Designing a small binder for peptidase C26

An arginine stands at the start of a helix in peptidase C26 from Lentilactobacillus hilgardii, offering a binder both a positive charge and a long flank to lean against. Our starting design, a 73-residue minibinder, surrounded it with strand, loop and helix contacts.

Target: MVKETERVHKPILGICRGQQVINVAFGGSLYQDIQSQLGNSTKHEQYPTSWEIPTHYINTVAHSWLNDLLGDRFAVNSFHHQAVHKLATGLTVIATSDDGIIEGIQSNDGQVIGVQFHPEMMIHSYPTFRKIFAYFAKLVETVE

Starting binder: RPPLRALILDPPPGAPDDADDPDLAPVAIVPIRSSADVERFARDPARFLRLSGAEIRPFRDAVRFLLEFRRSQ

A model of the two together, with the target as the first chain:
């Protein structure tokens, strides 16, 4: 079987800067500096606070993969000063922070997903974040 | 040609980047060969990134790479 639908063969997970790469590659844009462009937003660069400590809340879109895995609202870490500004037309927002930063995205076919936080750095203290990687592993397994 | 299955993220570790040219900000592209690689990454991200030989590229090159992959589909 040499003919597969190649458009479904490409599971990609973008984490933090990786989410931003995805949006720009799909035709969107970034805020170059959240604080100066959005005013008194939440501090999204939590250094020197440890990566392991969630410092602000995000709200997920009902029925999204992220909502199904982790619920309506939960705290995450933050190590970025840029963020998605204009979302590309081939992408959907699935999570936002209280101050309006896009914290999760997916492509229309569900094979390209992104988060603005670093779930991998919180798994030790908050094992529930492993669910994001279990979900991505299942996307990869489906095309194996 | 192999399918693109990848993690794309900031390279590990250290203080957040200073305000530099966003087009040059470093990005790690980590090929994912199977679901087992995802599990290994989740278990120990720093170790996996060191052992996988993740390619570090400027932001603009990572964008171009992904854009060219999309167009070749």
């Amino acid at each position: 079987m040499v003919k597969e639908t190649e458009r479904v063969h490409k599971p990609i997970l973008g984490i933090c800067r990786g989410q931003q790469v995805i949006n720009v590659a799909f035709g969107g844009s970034l805020y170059q500096d959240i604080q100066s462009q959005l005013g008194n937003s939440t501090k999204h660069e939590q250094y020197p606070t440890s990566w392991e400590i969630p410092t602000h809340y995000i709200n997920t879109v009902a029925h999204s993969w992220l909502n199904d895995l982790l619920g309506d609202r939960f705290a995450v870490n933050s190590f970025h000063h840029q963020a998605v500004h204009k979302l590309a037309t081939g992408l959907t927002v699935i999570a936002t922070s209280d101050d309006g930063i896009i914290e999760g995205i997916q492509s229309n076919d569900g094979q390209v997903i992104g988060v603005q936080f670093h779930p991998e750095m919180m798994i030790h203290s908050y094992p529930t974040f492993r669910k994001i990687f279990a979900y991505f592993a299942k996307l990869v397994e489906t095309v194996e | 040609r192999p399918p693109l299955r990848a993690l794309i993220l900031d390279p590990p570790p250290g203080a957040p980047d200073d305000a530099d040219d966003p087009d040059l900000a470093p990005v790690a592209i980590v090929p994912i060969r199977s679901s087992a690689d995802v599990e290994r990454f989740a278990r120990d991200p720093a170790r996996f990134l060191r052992l996988s030989g993740a390619e570090i590229r400027p932001f603009r090159d990572a964008v171009r790479f992904l854009l060219e992959f999309r167009r070749s589909q």

All structures and binding effects here were computed, and none was measured. Each trial was compared with the best design so far, the baseline. Substituted residues always belong to the binder, and the partners they touch belong to the target.

Trial 1 changed Leu7 to Met, Ala15 to Asp, Ile32 to Arg and Phe59 to Ile. Leu7 had touched Leu13 and Phe136, Ile32 had met Val140, and Phe59 had covered Arg17, Gln20, Val21, Val24 and Leu30. The set was expected to reduce affinity sharply. Met7 only grazed its partners, Arg32 lost Val140, and Ile59 kept just Arg17 and Val21, suggesting a cumulative loss of hydrophobic contact.

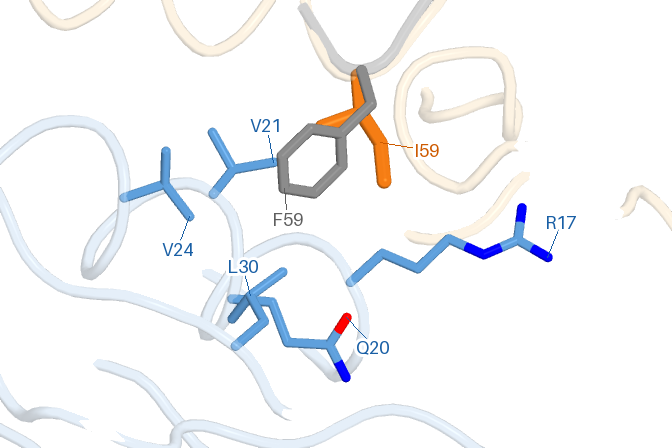
Binder Phe59 to Ile near target Arg17, Val21 and Val24, with the old side chain gray, the new one orange and target residues blue. Only one of the repeated predictions is pictured each time, with dashes for its possible hydrogen bonds; a bond that most other predictions lack is treated as absent in the text.

Trial 2 combined Val27 to Tyr, Val38 to Lys and Arg70 to Phe. Val27 had rested against Arg17 and Val21, Val38 against Phe133, Phe136 and Ala137, and Arg70 against Phe26. A large drop in affinity was expected, and no reliable bound arrangement emerged. Lysine's charge plausibly suited the hydrophobic patch poorly, though the other substitutions may have contributed.

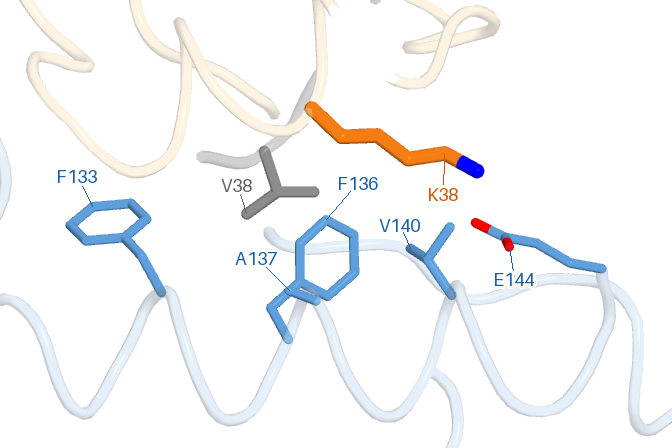
Binder Val38 to Lys, overlaid on the baseline pose, near target Phe133, Phe136 and Ala137.

Trial 3 made Arg1 to Met, Arg5 to His, Ala6 to Pro and Leu9 to Gln. Arg5 had touched Pro11 and Val143, Ala6 had formed backbone hydrogen bonds with Pro11 and Leu13, and Leu9 had met Ile15. Affinity was expected to stay about level. Pro6, lacking an amide hydrogen, kept only the Leu13 pairing. New contacts, including His5 with Val140 and a hydrogen bond from Gln9 to Glu120, may have compensated.

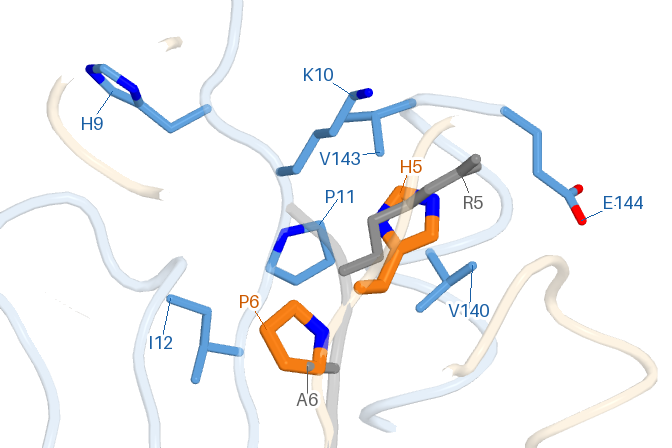
Binder Arg5 to His and Ala6 to Pro near target Lys10, Pro11, Ile12 and Val140.

Trial 4 tried Leu7 to Met, Pro11 to Glu and Pro16 to Asn. Leu7 had lain against Leu13 and Phe136, while the prolines had grazed Arg17 and touched Tyr47, respectively. Little change in affinity was expected. Both loop contacts vanished, but Met7 kept leucine's partners, so methionine alone probably did not explain trial 1.

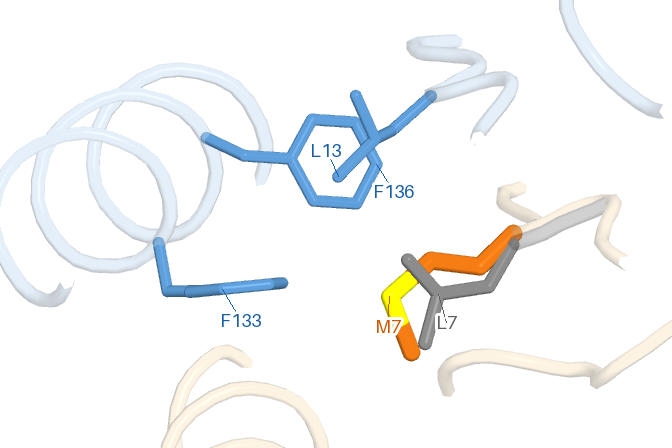
Binder Leu7 to Met beside target Leu13 and Phe136.

Trial 5 brought Leu4 to Ala, Arg5 to Lys, Phe59 to Tyr and Ala62 to Asn. Leu4 had touched Ile12, Arg5 had reached Pro11 and Val143, and both helix residues had met Val21. These substitutions were expected to reduce affinity greatly. Ala4 lost Ile12, Tyr59 retained only Val21 and Val24, and binder Val27 and Val63 both left target Val21. The larger, polar Asn62 may have disturbed this close hydrophobic fit.

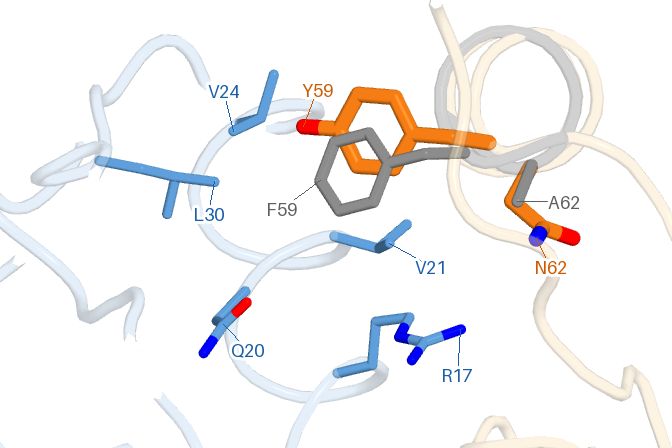
Binder Phe59 to Tyr and Ala62 to Asn around target Val21 and Val24.

Trial 6 changed Ala6 to Tyr, Leu7 to Phe, Ala15 to Trp and Phe59 to Glu, affecting the backbone pairing, the contact with Leu13 and Phe136, and the broad contact around Val21. Expected affinity hardly moved. Tyr6 and Phe7 preserved their predecessors' roles, while Glu59 only brushed the target. The contacts did not explain this tolerance, which cautioned against blaming earlier losses on position 59 alone.

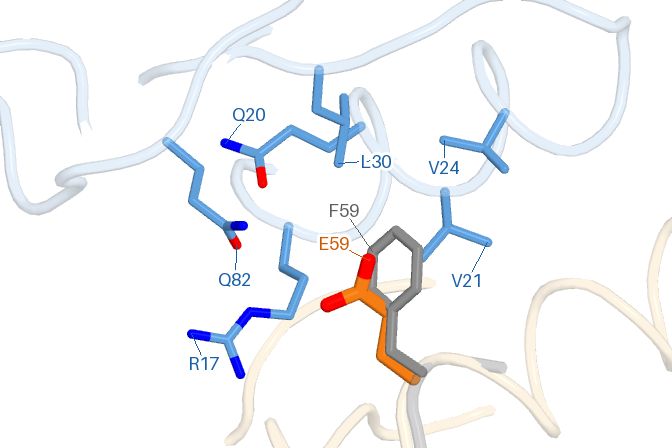
Binder Phe59 to Glu near target Arg17, Val21, Leu30 and Gln82.

Trial 7, still on the starting design, made Pro11 to Lys, Pro22 to Glu, Ser35 to Ala and Gln73 to Leu. Pro11 had grazed Arg17, Pro22 had touched Gln32, Ser35 had met Ala137, Glu141 and Glu144, and Gln73 had bonded to Arg7. The combination was expected to enhance affinity and became the baseline. Lys11 lay along Cys16 and Arg17 despite the like charge, and hydrogen-bonded to Phe79's backbone. Glu22 bonded to Gln32, Ala35 kept Ala137 and Glu141, and Leu73 met Val8 and Lys10. The binder's first strand also slid by one residue, with Leu7 replacing Ala6 in the backbone pairing. Either this shift or the loop's new contacts could have helped.

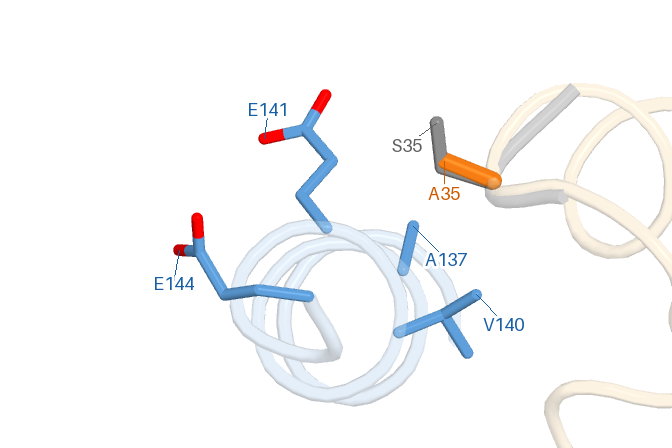
Binder Ser35 to Ala near target Ala137, Glu141 and Glu144.

Trial 8 introduced Asp10 to Val, Glu22 to Ile and Leu73 back to Gln. Asp10 now sat against Ile15, close to negatively charged Glu120. Glu22 had touched Leu30 and Gln32, and Leu73 had touched Val8 and Lys10. This set was expected to enhance affinity further, and it was carried forward. Val10 kept Ile15, Ile22 met Leu30 and Gln82, and Gln73 hydrogen-bonded to Arg7 and Lys10. Removing a repulsive charge from a hydrophobic contact was a likely contributor, though it was not isolated.

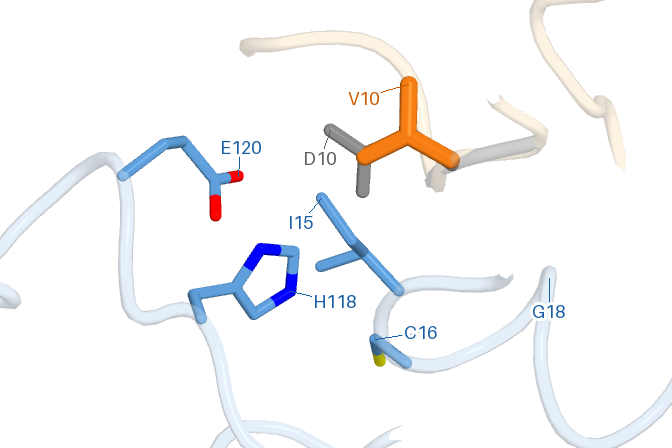
Binder Asp10 to Val near target Ile15 and Glu120.

Trial 9 tested Leu9 to Asn, Pro16 to Tyr, Asp17 to Gln and Val27 to Glu. Leu9 and Val27 had both touched Val21, Pro16's backbone had bonded to Arg17, and Asp17 had met Glu45 and Phe79. The changes were expected to reduce affinity. Asn9 kept its backbone pairing but lost Val21, and both loop positions loosened. A salt bridge from Glu27 to Arg17 apparently could not make up for this.

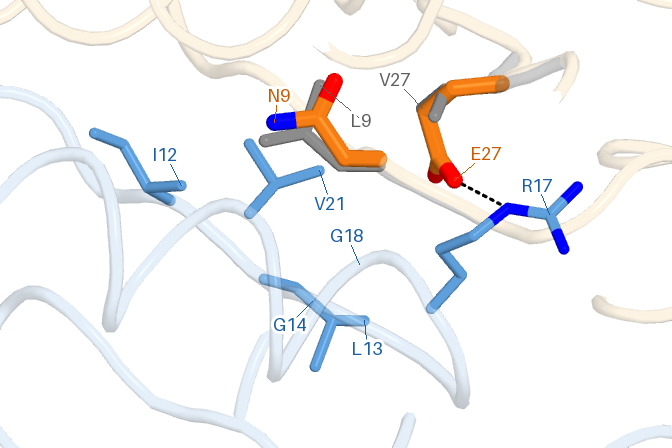
Binder Leu9 to Asn and Val27 to Glu near target Arg17 and Val21.

Trial 10 made Lys11 to Glu, Ile22 to Thr and Val38 to Ile. Lys11 had touched Cys16, Arg17, Phe79 and His118, Ile22 had met Leu30 and Gln82, and Val38 had occupied the Phe133 patch. No clear shift in affinity was expected. Glu11 hydrogen-bonded to His118 and Arg17's backbone, Thr22 bonded to Gln32 and Gln82, and Ile38 added Val140. Position 11 seemed to accept either charge on a flexible side chain.

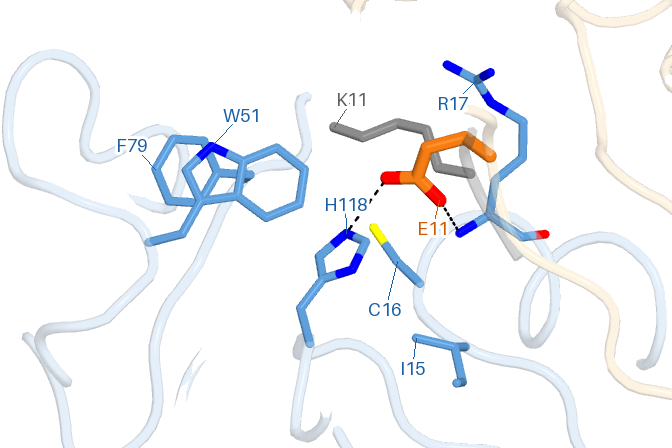
Binder Lys11 to Glu near target Cys16, Arg17 and His118.

Trial 11 combined Leu7 to His, Asp17 to Asn, Val63 to Ala and Gln73 to Glu. Leu7 had paired with Pro11 and Leu13, Asp17 had sat near Glu45, Val63 had covered Val21, Val24 and Ala25, and Gln73 had bonded to Arg7 and Lys10. Lower affinity was expected. His7 kept the pairing and Asn17 removed a like-charge encounter, but Ala63 reached only Ala25 and Glu73 lost its hydrogen bonds. Those losses probably outweighed any electrostatic relief.

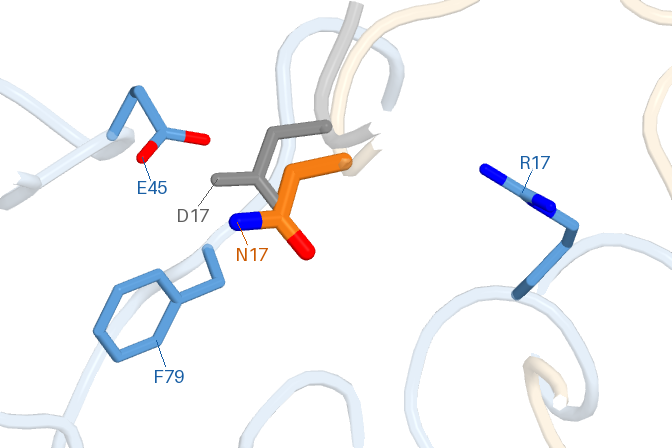
Binder Asp17 to Asn beside target Glu45 and Phe79.

Trial 12 changed Leu9 to Trp, Lys11 to Trp, Ala19 to Ser and Ile22 to Leu. Leu9 had touched Val21, Lys11 had bonded to Phe79, Ala19's backbone had bonded to His81 and Gln82, and Ile22 had met Leu30 and Gln82. Together they were expected to reduce affinity. Trp9 added Ile12 and Gly18, and Leu22 kept its partners, but Trp11 and Ser19 lost their hydrogen bonds. Extra bulk seemed a poor exchange for the loop's anchors.

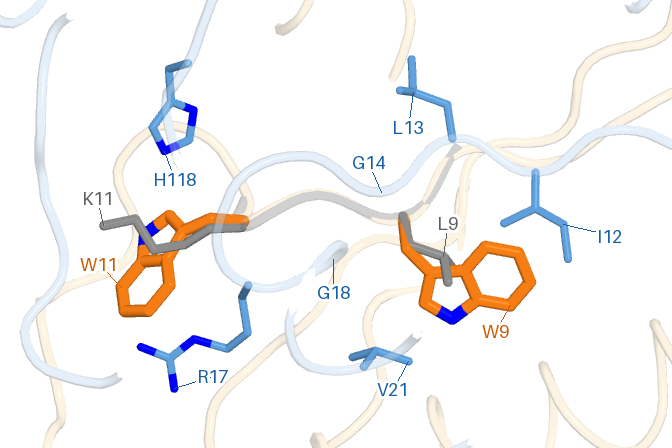
Binder Leu9 to Trp and Lys11 to Trp near target Gly18, Val21 and His118.

Trial 13 made Val10 to Asp, Lys11 to Pro and Ile22 to Pro, restoring three starting residues, along with Ala25 to Arg. Val10 had touched Ile15, Ile22 had met Leu30 and Gln82, and Lys11 and Ala25 had flanked Arg17. Expected affinity fell steeply. Asp10 formed a salt bridge with Arg17, but Pro11 only skimmed that arginine and Arg25 put a like charge beside it. Binder Ala6 resumed its original pairing, suggesting that the shifted strand had mattered.

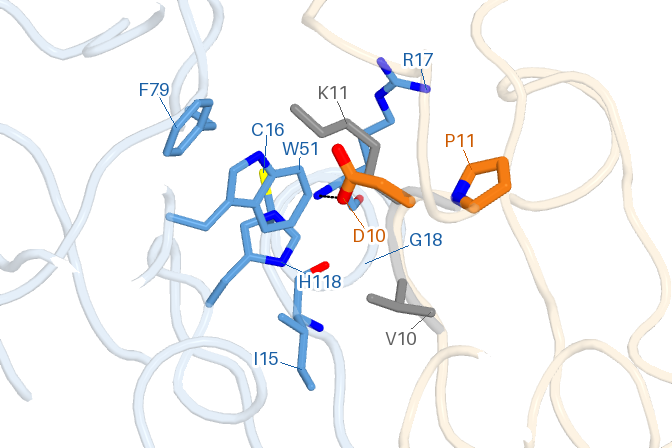
Binder Val10 to Asp and Lys11 to Pro near target Ile15, Arg17 and His118.

Trial 14 tried Leu7 to Ile, Ile22 to Gln and Ser34 to Leu. Leu7 had paired with the target strand, Ile22 had touched Leu30 and Gln82, and Ser34 had grazed Val140. Affinity was expected to remain similar. Ile7 kept the pairing and added Ile12, Gln22 held Leu30 and bonded to Gln32, and Leu34 stayed marginal. The main contacts surviving probably accounted for the tolerance.

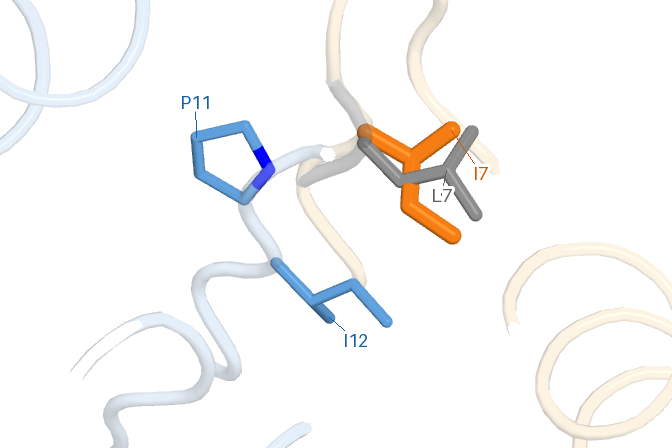
Binder Leu7 to Ile beside target Pro11 and Ile12.

Trial 15 brought Ala6 to Val, Ser34 to Asp and Ala62 to Lys. Ala6 had touched Pro11 and Phe136, Ser34 had brushed Val140, and Ala62 had met Val21. The trio was expected to reduce affinity substantially. Val6 added Val140, Asp34 approached negatively charged Glu144, and Lys62 still met Val21, but binder Leu9 lost that valine. As in trial 5, enlarging position 62 may have crowded its neighbors.

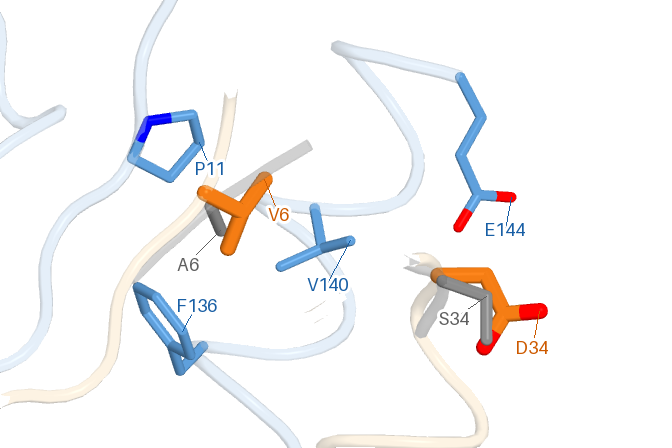
Binder Ala6 to Val and Ser34 to Asp near target Phe136, Val140 and Glu144.

Trial 16 combined Asp18 to Leu, Ala19 to Val, Val38 to Trp and Leu66 to Phe. Asp18 had grazed His81, Ala19 had bonded to His81 and Gln82, Val38 had touched Phe133, Phe136 and Ala137, and Leu66 had met Ile12, Ile22 and Ala25. A decline in affinity was expected. Leu18 settled against His81 and Phe66 gained Phe26 and Val112, but Val19 lost Gln82 and Trp38 lost Phe133. Neighboring binder contacts loosened too, so tryptophan may have been too large.

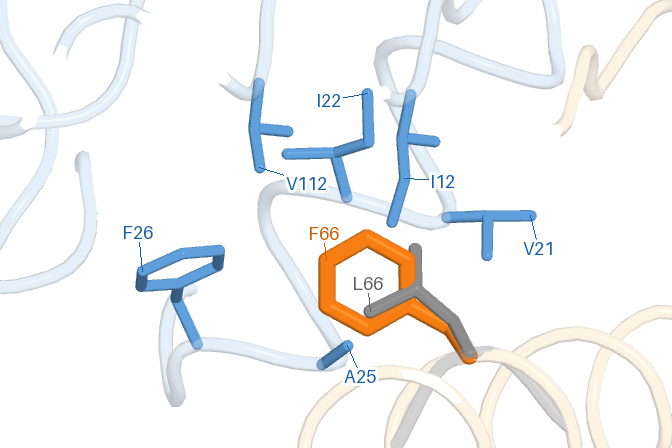
Binder Leu66 to Phe near target Ile12, Ile22, Phe26 and Val112.

The best design came from trial 8. It carried Asp10 to Val, Pro11 to Lys, Pro22 to Ile and Ser35 to Ala, had a confidently modelled interface, and was expected to bind far more strongly than the start.

Final binder: RPPLRALILVKPPGAPDDADDIDLAPVAIVPIRSAADVERFARDPARFLRLSGAEIRPFRDAVRFLLEFRRSQ

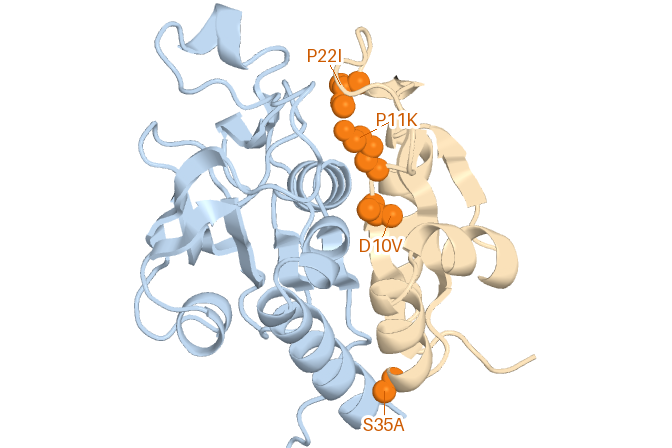
The final complex, with the target pale blue, the binder pale orange and side chains that differ from the start as orange spheres.

For this target, the predictions favored a binder strand paired through positions 7 and 9 with target Pro11, Leu13 and Ile15, with leucine at 9 and an uncharged valine at 10. Around target Arg17, they favored a flexible, hydrogen-bonding residue at binder position 11 and a loop anchored by Ala19, while position 22 tolerated both isoleucine and polar replacements. Target Val21 seemed best served by the binder's compact Val27, Ala62 and Val63, with Phe59 broad in reach but replaceable in one combination. The patch at target Phe133 and Phe136 suited valine or isoleucine at binder position 38.

The predictions argued against large or polar residues at binder position 62, lysine or tryptophan at 38, and trading hydrophobic contacts or loop hydrogen bonds for a salt bridge to target Arg17. Because substitutions always came in groups, each of these preferences remains an inference.